# Side-chain replacements in a minibinder against a DOMON-like protein

The target is a DOMON-like domain-containing protein from Alphaproteobacteria.

Target sequence: MLIAHPEAPARAVESVEVQFELSPDGALWLRYHIEVPETDLTLPDPAERDRADGLWKTTCCELFLKQPGEPGYLEFNFSPSSQWAAYRFASYRDGGENLDIEPPAIFLDCSASHLALEATVQLPRGWTDAPLLAALSAVVEETDGTKSYWALRHPPGKPDFHHPDCFALTLGAPPPA

Starting binder sequence: MRIKFYADLSDEAKEEVRRRFREEAFSPDFQAKPLRDEDGDMVHKLRLGDDVYIIKVIRRRRR

The predicted pose of the binder on its target:
């Protein structure tokens, strides 16, 4: 269950939940489930499955990955338009250079009361040997222009998905003892 | 090539489509592409092997 940032409350969005599964071959599947009346949700126009910047300016699902003990991290953005982004940072907000990956696959389904975005991303070499630390987040724009910022954890102050405190999930947990 | 409408599928069949998306996302025959249909609705066209699924997403565009 992601948490809405208290300084940017949602109007019609009831909840944002994320399911995930990391395969042994490094394919990471995610399902972002946004509980919201379909008529209250803003989605970007359809586009080709291409890299783009600035996707977070409207409804956008995000994944950050970090190797434990390392200062650097990756950011992935998944848009309902099928556009995507992937960046590598050397440390907190330092870098943001394009990460070369296979274009993530994005699938949408919906009902009157929800939108689900599923994404599958092939992690780059060197990132397939779990465990990893992850931050999960989403920007959700509503039809009246309201934007809410959803994350596993929020540091004090303005929304900041890059903050080290946001990396609250361990992926690829060690095998059971 | 078989064309199917996602909204007409049972819940079990919808789960199967999602499972195939997860498993086939990087296969050579995979396609997943949003577009607008002739009514202006946003739809997602999903190709999984010989099946093509049409998924309506938002029905609020006006002309």
């Amino acid at each position: 269950m992601l948490i809405a940032h208290p300084e940017a409350p949602a109007r019609a969005v009831e909840s944002v939940e994320v399911q995930f599964e990391l395969s042994p071959d490094g394919a990471l599947w995610l399902r972002y489930h946004i509980e919201v009346p379909e008529t209250d949700l803003t989605l970007p126009d359809p586009a080709e499955r291409d890299r783009a910047d600035g996707l977070w300016k409207t409804t956008c699902c995000e994944l950050f990955l970090k190797q434990p003990g390392e200062p650097g991290y990756l950011e992935f953005n998944f848009s309902p338009s099928s556009q995507w982004a992937a960046y590598r940072f050397a440390s907190y907000r330092d870098g943001g250079e394009n990460l070369d990956i296979e274009p993530p696959a994005i699938f949408l389904d919906c009902s009157a009361s929800h939108l689900a975005l599923e994404a599958t991303v092939q992690l780059p070499r060197g990132w397939t040997d779990a465990p990893l630390l992850a931050a999960l987040s989403a920007v959700v724009e509503e039809t009246d222009g309201t934007k809410s910022y959803w994350a596993l954890r929020h540091p004090p102050g303005k929304p900041d998905f890059h903050h080290p405190d946001c990396f609250a999930l361990t992926l690829g947990a060690p095998p059971p003892a | 090539m078989r064309i199917k409408f996602y909204a007409d599928l049972s819940d079990e069949a919808k789960e199967e489509v999602r499972r195939r998306f997860r498993e086939e996302a990087f296969s050579p025959d995979f396609q997943a592409k949003p577009l607008r249909d002739e009514d202006g609705d946003m739809v997602h066209k999903l190709r999984l092997g010989d099946d093509v699924y049409i998924i309506k997403v938002i029905r609020r565009r006006r002309r």

All structures and outcomes here are computed predictions, and real binding may differ.

## 1. R22->W/H44->Q

The first variant alters the binder's first helix and third strand. The starting design has no reliable placement on the target, so neither old residue has assignable contacts. Predicted binding is essentially unchanged. The variant also lacks a defined pose, and the starting design remains the current lead.

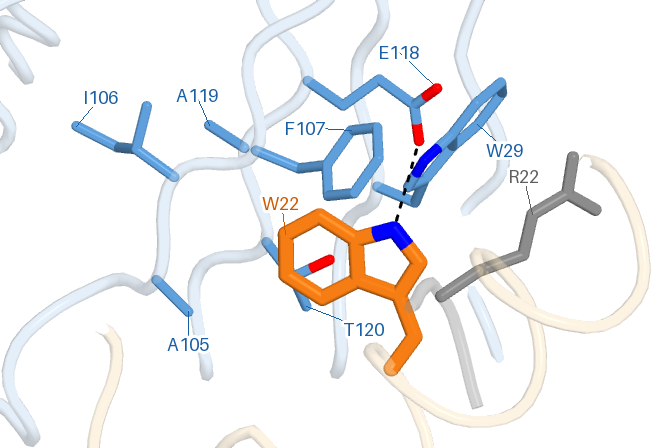
R22->W near target W29 and F107, with the old side chain gray, the new one orange and target residues blue. In every panel, a dashed line is a polar contact in that particular model; the discussion ignores those that don't recur across predictions.

## 2. I58->Q

Binder I58 lies in the fourth strand, with no known partners. The modelled interaction gets stronger, and this variant becomes the current lead. A defined complex emerges, in which Q58 hydrogen-bonds to the backbone of target E38 and L41 and rests against E38 and L43. Its amide probably anchors the strand through bonds that isoleucine's side chain cannot make.

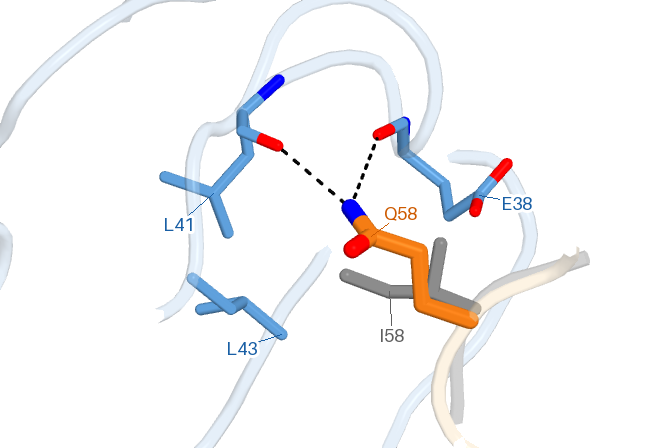
I58->Q with target E38, L41 and L43.

## 3. R18->P/F21->Y

In the binder's first helix, R18 forms a salt bridge with target E118 and lies against the like-charged R31, while F21 covers target A105, I106, F107 and E118. The pair is predicted to impair binding and is dropped. The pose becomes uncertain. Proline may disrupt the helix as well as removing the charge, and tyrosine's hydroxyl may fit poorly.

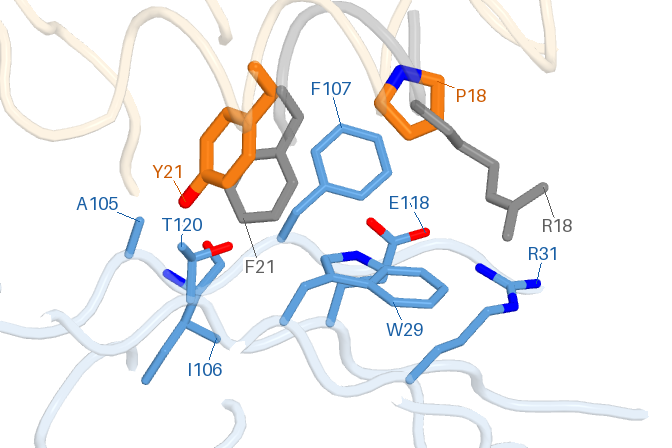
R18->P/F21->Y with target R31, F107 and E118.

## 4. M42->Q/R59->K

Binder M42, in the third strand, contacts target P46, and the loop residue R59 makes a backbone hydrogen bond to target E38. This variant is computed to be favorable and becomes the current lead. Q42 stays against P46, whereas K59 only grazes E38. Binder V17 gains contact with target F107, and binder R18 leaves target R31. Relief of that charge repulsion may help, but neither replacement can be credited individually.

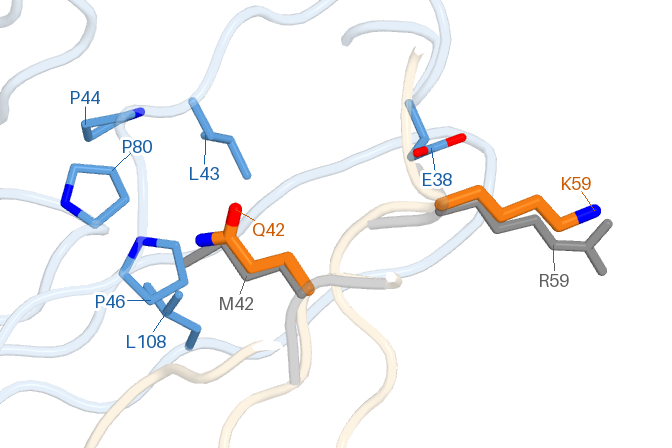
M42->Q/R59->K with target E38, P44 and P46.

## 5. R36->T/Q58->E

Binder R36, in the second strand, pairs with target D45 and leans on P46; binder Q58 bonds to the backbone of target E38 and L41. The modelled interaction gets much weaker, and the lead is retained. No dependable pose remains. Threonine cannot form the salt bridge, and glutamate cannot donate the amide's hydrogen bonds, so two anchors probably fail together.

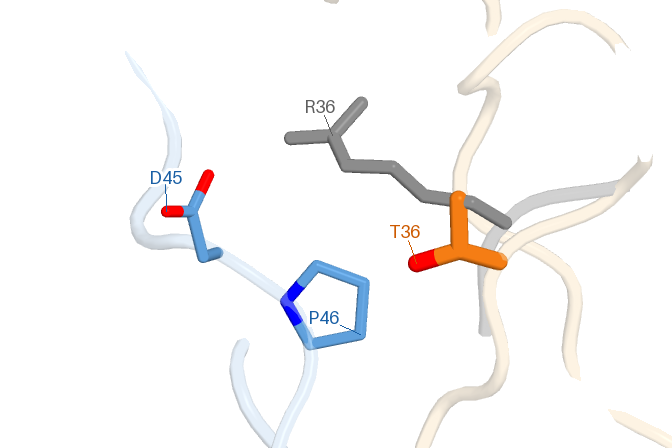
R36->T near target D45 and P46, superimposed on the earlier design's pose.

## 6. Y6->I/P34->W

The binder's loop residue Y6 touches target F107 and hydrogen-bonds to D109. Binder P34, in the second strand, meets target P46, S81 and S82. Together the replacements are predicted to impair binding severely and are discarded. The model no longer places the binder reliably. Isoleucine lacks tyrosine's ring and hydroxyl, and tryptophan may crowd the neighboring target residues.

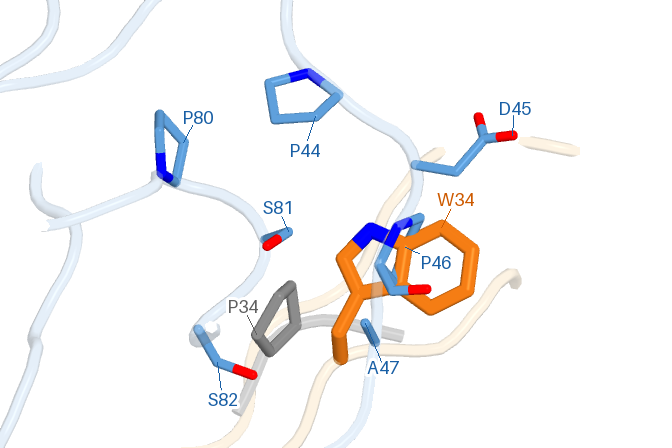
P34->W near target P46, S81 and S82, superimposed on the earlier design's pose.

## 7. F21->D/R22->L

Binder F21 lies on the target strand around F107, and its helical neighbor R22 pairs with target E21 and contacts W29. The combination is computed to be highly unfavorable, so the lead stands. The complex loses definition, plausibly because aspartate brings negative charge to a largely nonpolar patch beside target E118, while leucine removes a salt bridge.

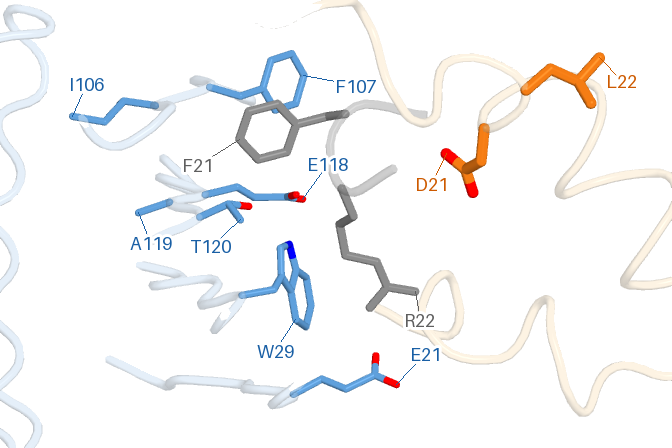
F21->D/R22->L near target E21, W29, F107 and E118, superimposed on the earlier design's pose.

## 8. Y6->F/P34->A

Binder Y6 contacts target F107 and D109, and binder P34 sits against target P46, S81 and S82. The modelled interaction weakens sharply, and neither replacement is kept. The pose is again unresolved. Phenylalanine preserves the ring but lacks the hydroxyl that can bond to D109, a possible cause, although this variant cannot exclude an effect of alanine.

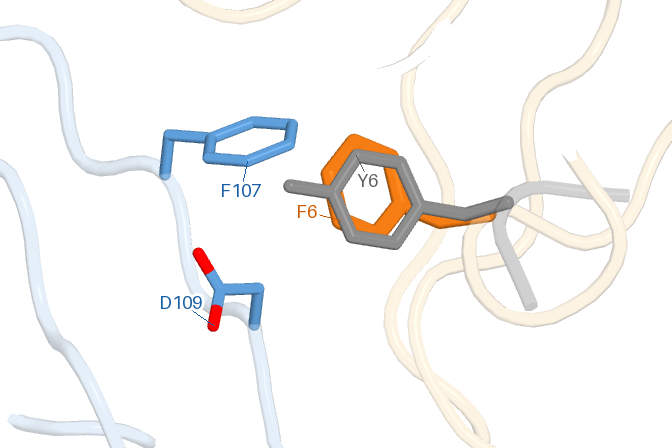
Y6->F with target F107 and D109.

## 9. F21->M/I55->L

Binder F21 and the fourth-strand residue I55 both touch target F107. A large loss of binding is predicted, and the lead is unchanged. Although both new residues are hydrophobic, no trustworthy pose results. Shape may therefore matter: methionine lacks the flat ring, and leucine branches differently from isoleucine.

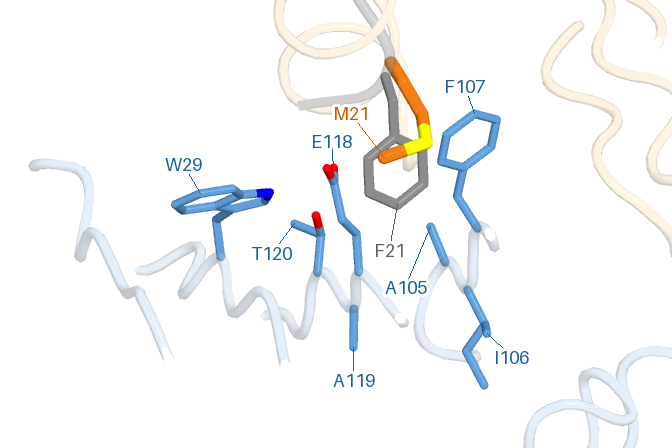
F21->M with target A105, I106, F107 and E118.

## 10. R36->W/Q58->K

Binder R36 holds target D45, and binder Q58 engages the backbone of target E38 and L41. These replacements are computed to be strongly unfavorable and are set aside. The binder's position becomes uncertain. Tryptophan cannot replace the ion pair, and lysine may not reproduce the amide's bonding geometry.

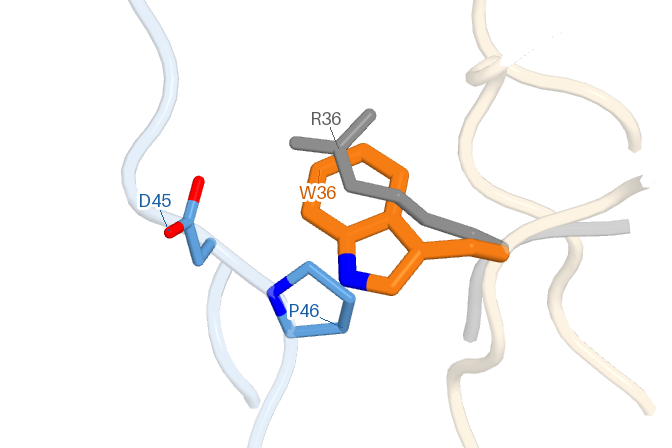
R36->W with target D45 and P46.

## 11. P34->A/H44->Q

Binder P34 contacts target P46, S81 and S82. Binder H44 hydrogen-bonds to the backbone of target I106 and touches F107 and L108. The modelled interaction gets much stronger, making this the current lead.

Q44 bonds to the backbone of both I106 and L108, while A34 keeps only the P46 contact, and binder F26 leaves target E102. An amide can donate and accept hydrogen bonds at once, which likely suits the exposed edge of this target strand. Removing proline may also regularize the binder's own strand. The tolerance of A34 here points toward Y6->F as the problem in variant 8.

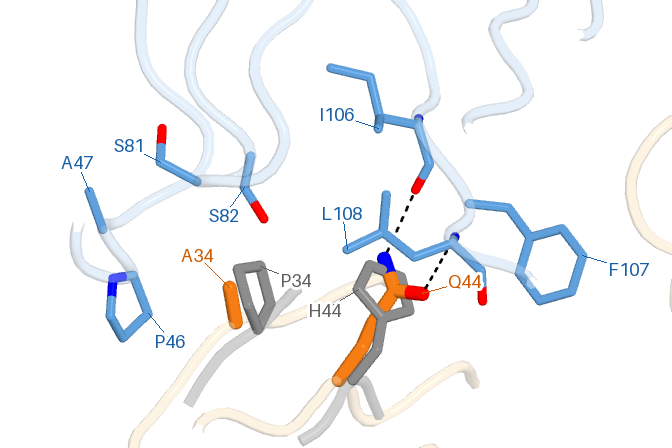
P34->A/H44->Q with target P46, I106 and L108.

## 12. A32->I/D51->E

Binder A32, in the second strand, only brushes target R49 and I106; D51, in the fourth, has no persistent partner. The pair is predicted to improve binding and is carried forward. I32 reaches target F107, while E51 still makes no stable contact. Binder R18 and Q44 add contacts with target D109 and L108, respectively. Fuller burial of F107 is a plausible explanation, though I32 is not tested alone.

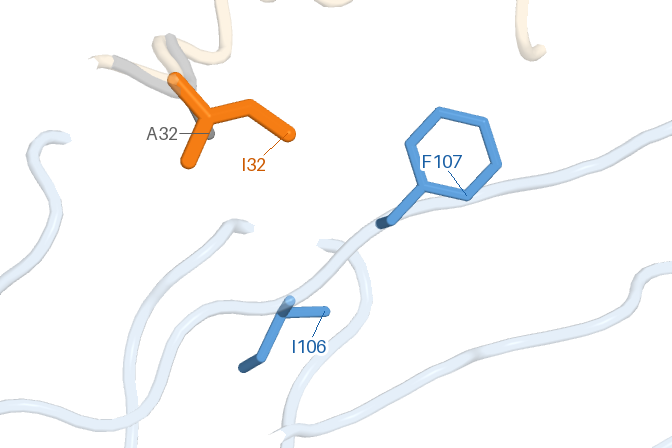
A32->I with target I106 and F107.

## 13. L35->Y/I55->V

Binder L35, in the second strand, grazes target P46, and binder I55 rests on target F107. The modelled interaction is about as strong as before, and the lead stays. Y35 remains peripheral and V55 still reaches F107, suggesting that the smaller branched side chain suffices.

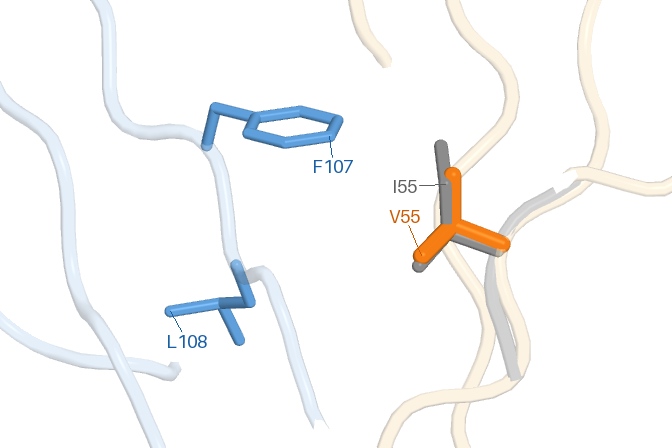
I55->V with target F107 and L108.

## 14. K33->R

Binder K33, in the second strand, has no lasting target contact. Its replacement is computed to be neutral and is not adopted. R33 likewise finds no partner. Elsewhere, binder Q44 touches target F107, and binder Q58 and R61 gain a hydrogen bond and a salt bridge to target E38, without a net predicted benefit.

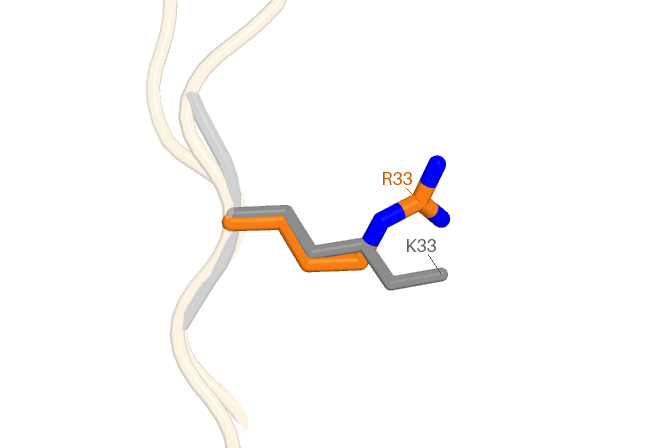
K33->R, with no target residue near enough to be drawn.

## 15. Y6->N/F26->M

Binder Y6 engages target F107 and D109, and the binder's loop residue F26 spans target T120, V121 and Q122. The variant is predicted to impair binding greatly and is dropped. N6 loses steady contact, and M26 retains only T120. Binder R18 and V57 separate from target F107 and C110, respectively, and binder I55 also leaves F107. Losing two aromatic rings probably loosens the wider interface.

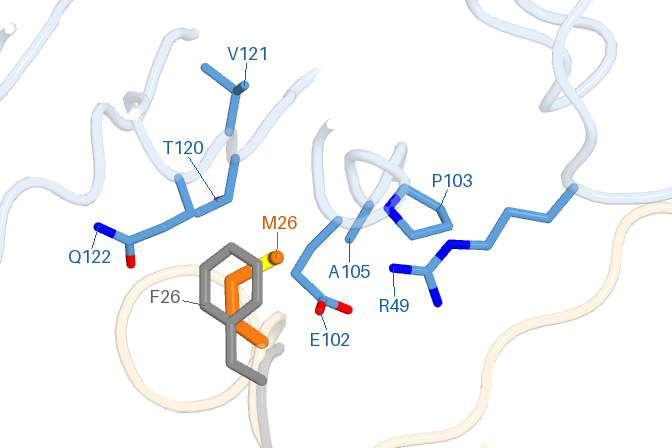
F26->M with target T120, V121 and Q122.

## 16. Y6->H/V57->L

Binder Y6 hydrogen-bonds to target D109, and binder V57, in the fourth strand, contacts target L108 and C110. The modelled interaction becomes far weaker, leaving the lead in place. L57 keeps both contacts, but H6 has no stable partner, and binder R18 loses D109. Binder Q44 gains target F107. Histidine is probably too short to substitute for tyrosine.

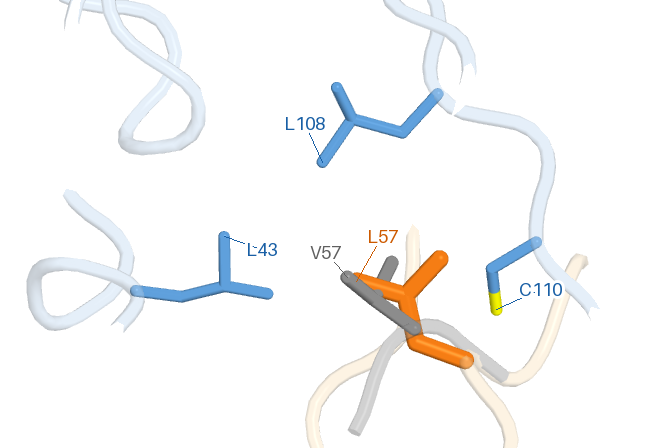
V57->L with target L43, L108 and C110.

## 17. R36->V/Q42->L

Binder R36 pairs with target D45. In the current lead, binder Q42 hydrogen-bonds to the backbone of target P44 and P80, and both binder residues touch target P46. The replacements are computed to be very unfavorable and are not retained. Both still meet P46, with V36 adding target A47 and L42 adding S82, but their polar bonds vanish. Binder R18 also loses its salt bridge to target E118, and binder Q58 its bond to target L41. Nonpolar contact apparently cannot compensate.

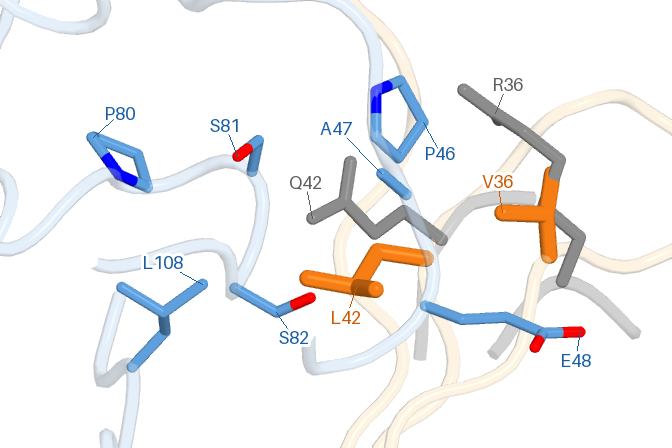
R36->V/Q42->L with target P46, A47 and S82, with the old binder superimposed on the new pose.

## 18. Q31->D/I55->V/K56->L

Binder Q31, in the second strand, has no regular partner. In the fourth strand, I55 contacts target F107 and K56 skims target C110. The three replacements are predicted to improve binding, giving a new lead. Their own contacts are unchanged. Binder Q44 gains target F107, binder Q58 and R61 bond to target E38, and binder R18 stops packing against target E118. The same gains accompany the neutral variant 14, so the contacts do not explain this result.

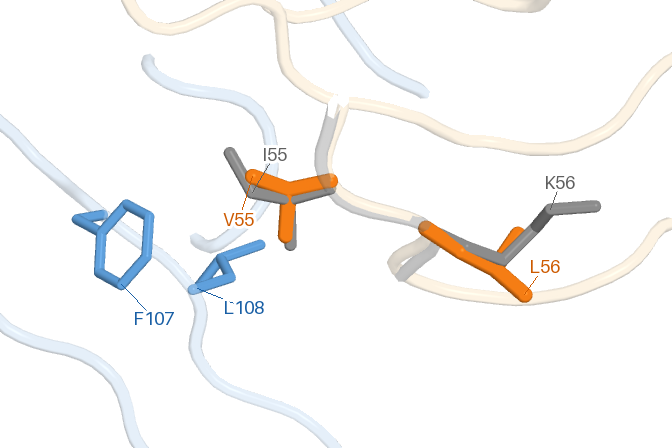
I55->V/K56->L with target F107 and L108.

## Final design and target preferences

Variant 18 is the best overall, with a confidently modelled interface and much stronger predicted binding than the start. It carries Q31->D/A32->I/P34->A/M42->Q/H44->Q/D51->E/I55->V/K56->L/I58->Q/R59->K.

Final binder sequence: MRIKFYADLSDEAKEEVRRRFREEAFSPDFDIKALRDEDGDQVQKLRLGDEVYIVLVQKRRRR

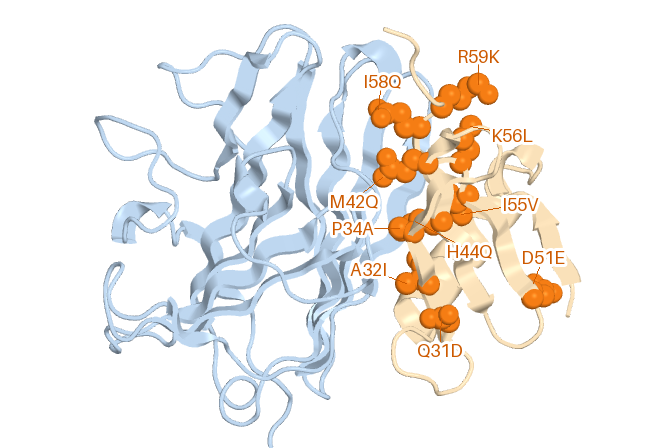
The final complex, with the target pale blue, the binder pale orange and side chains that differ from the start as orange spheres.

The predictions favor a hydrophobic cluster around target F107, supplied by binder Y6, F21, I32, L46 and V55, with F26 covering target T120 to Q122. Position 6 appears to need both tyrosine's reach and its hydroxyl for target D109.

Around this core, they favor glutamines that bond to exposed target backbone: binder Q42 at P44, Q44 at I106 and L108, and Q58 at L41. Binder arginines 18, 22, 36 and 61 complement target D109, E21, D45 and E38, respectively.

The predictions disfavor replacing Y6, F21 or R36, placing proline in the first helix, or making Q42 nonpolar or Q58 charged. Because these changes occur in pairs, their individual costs remain inferences.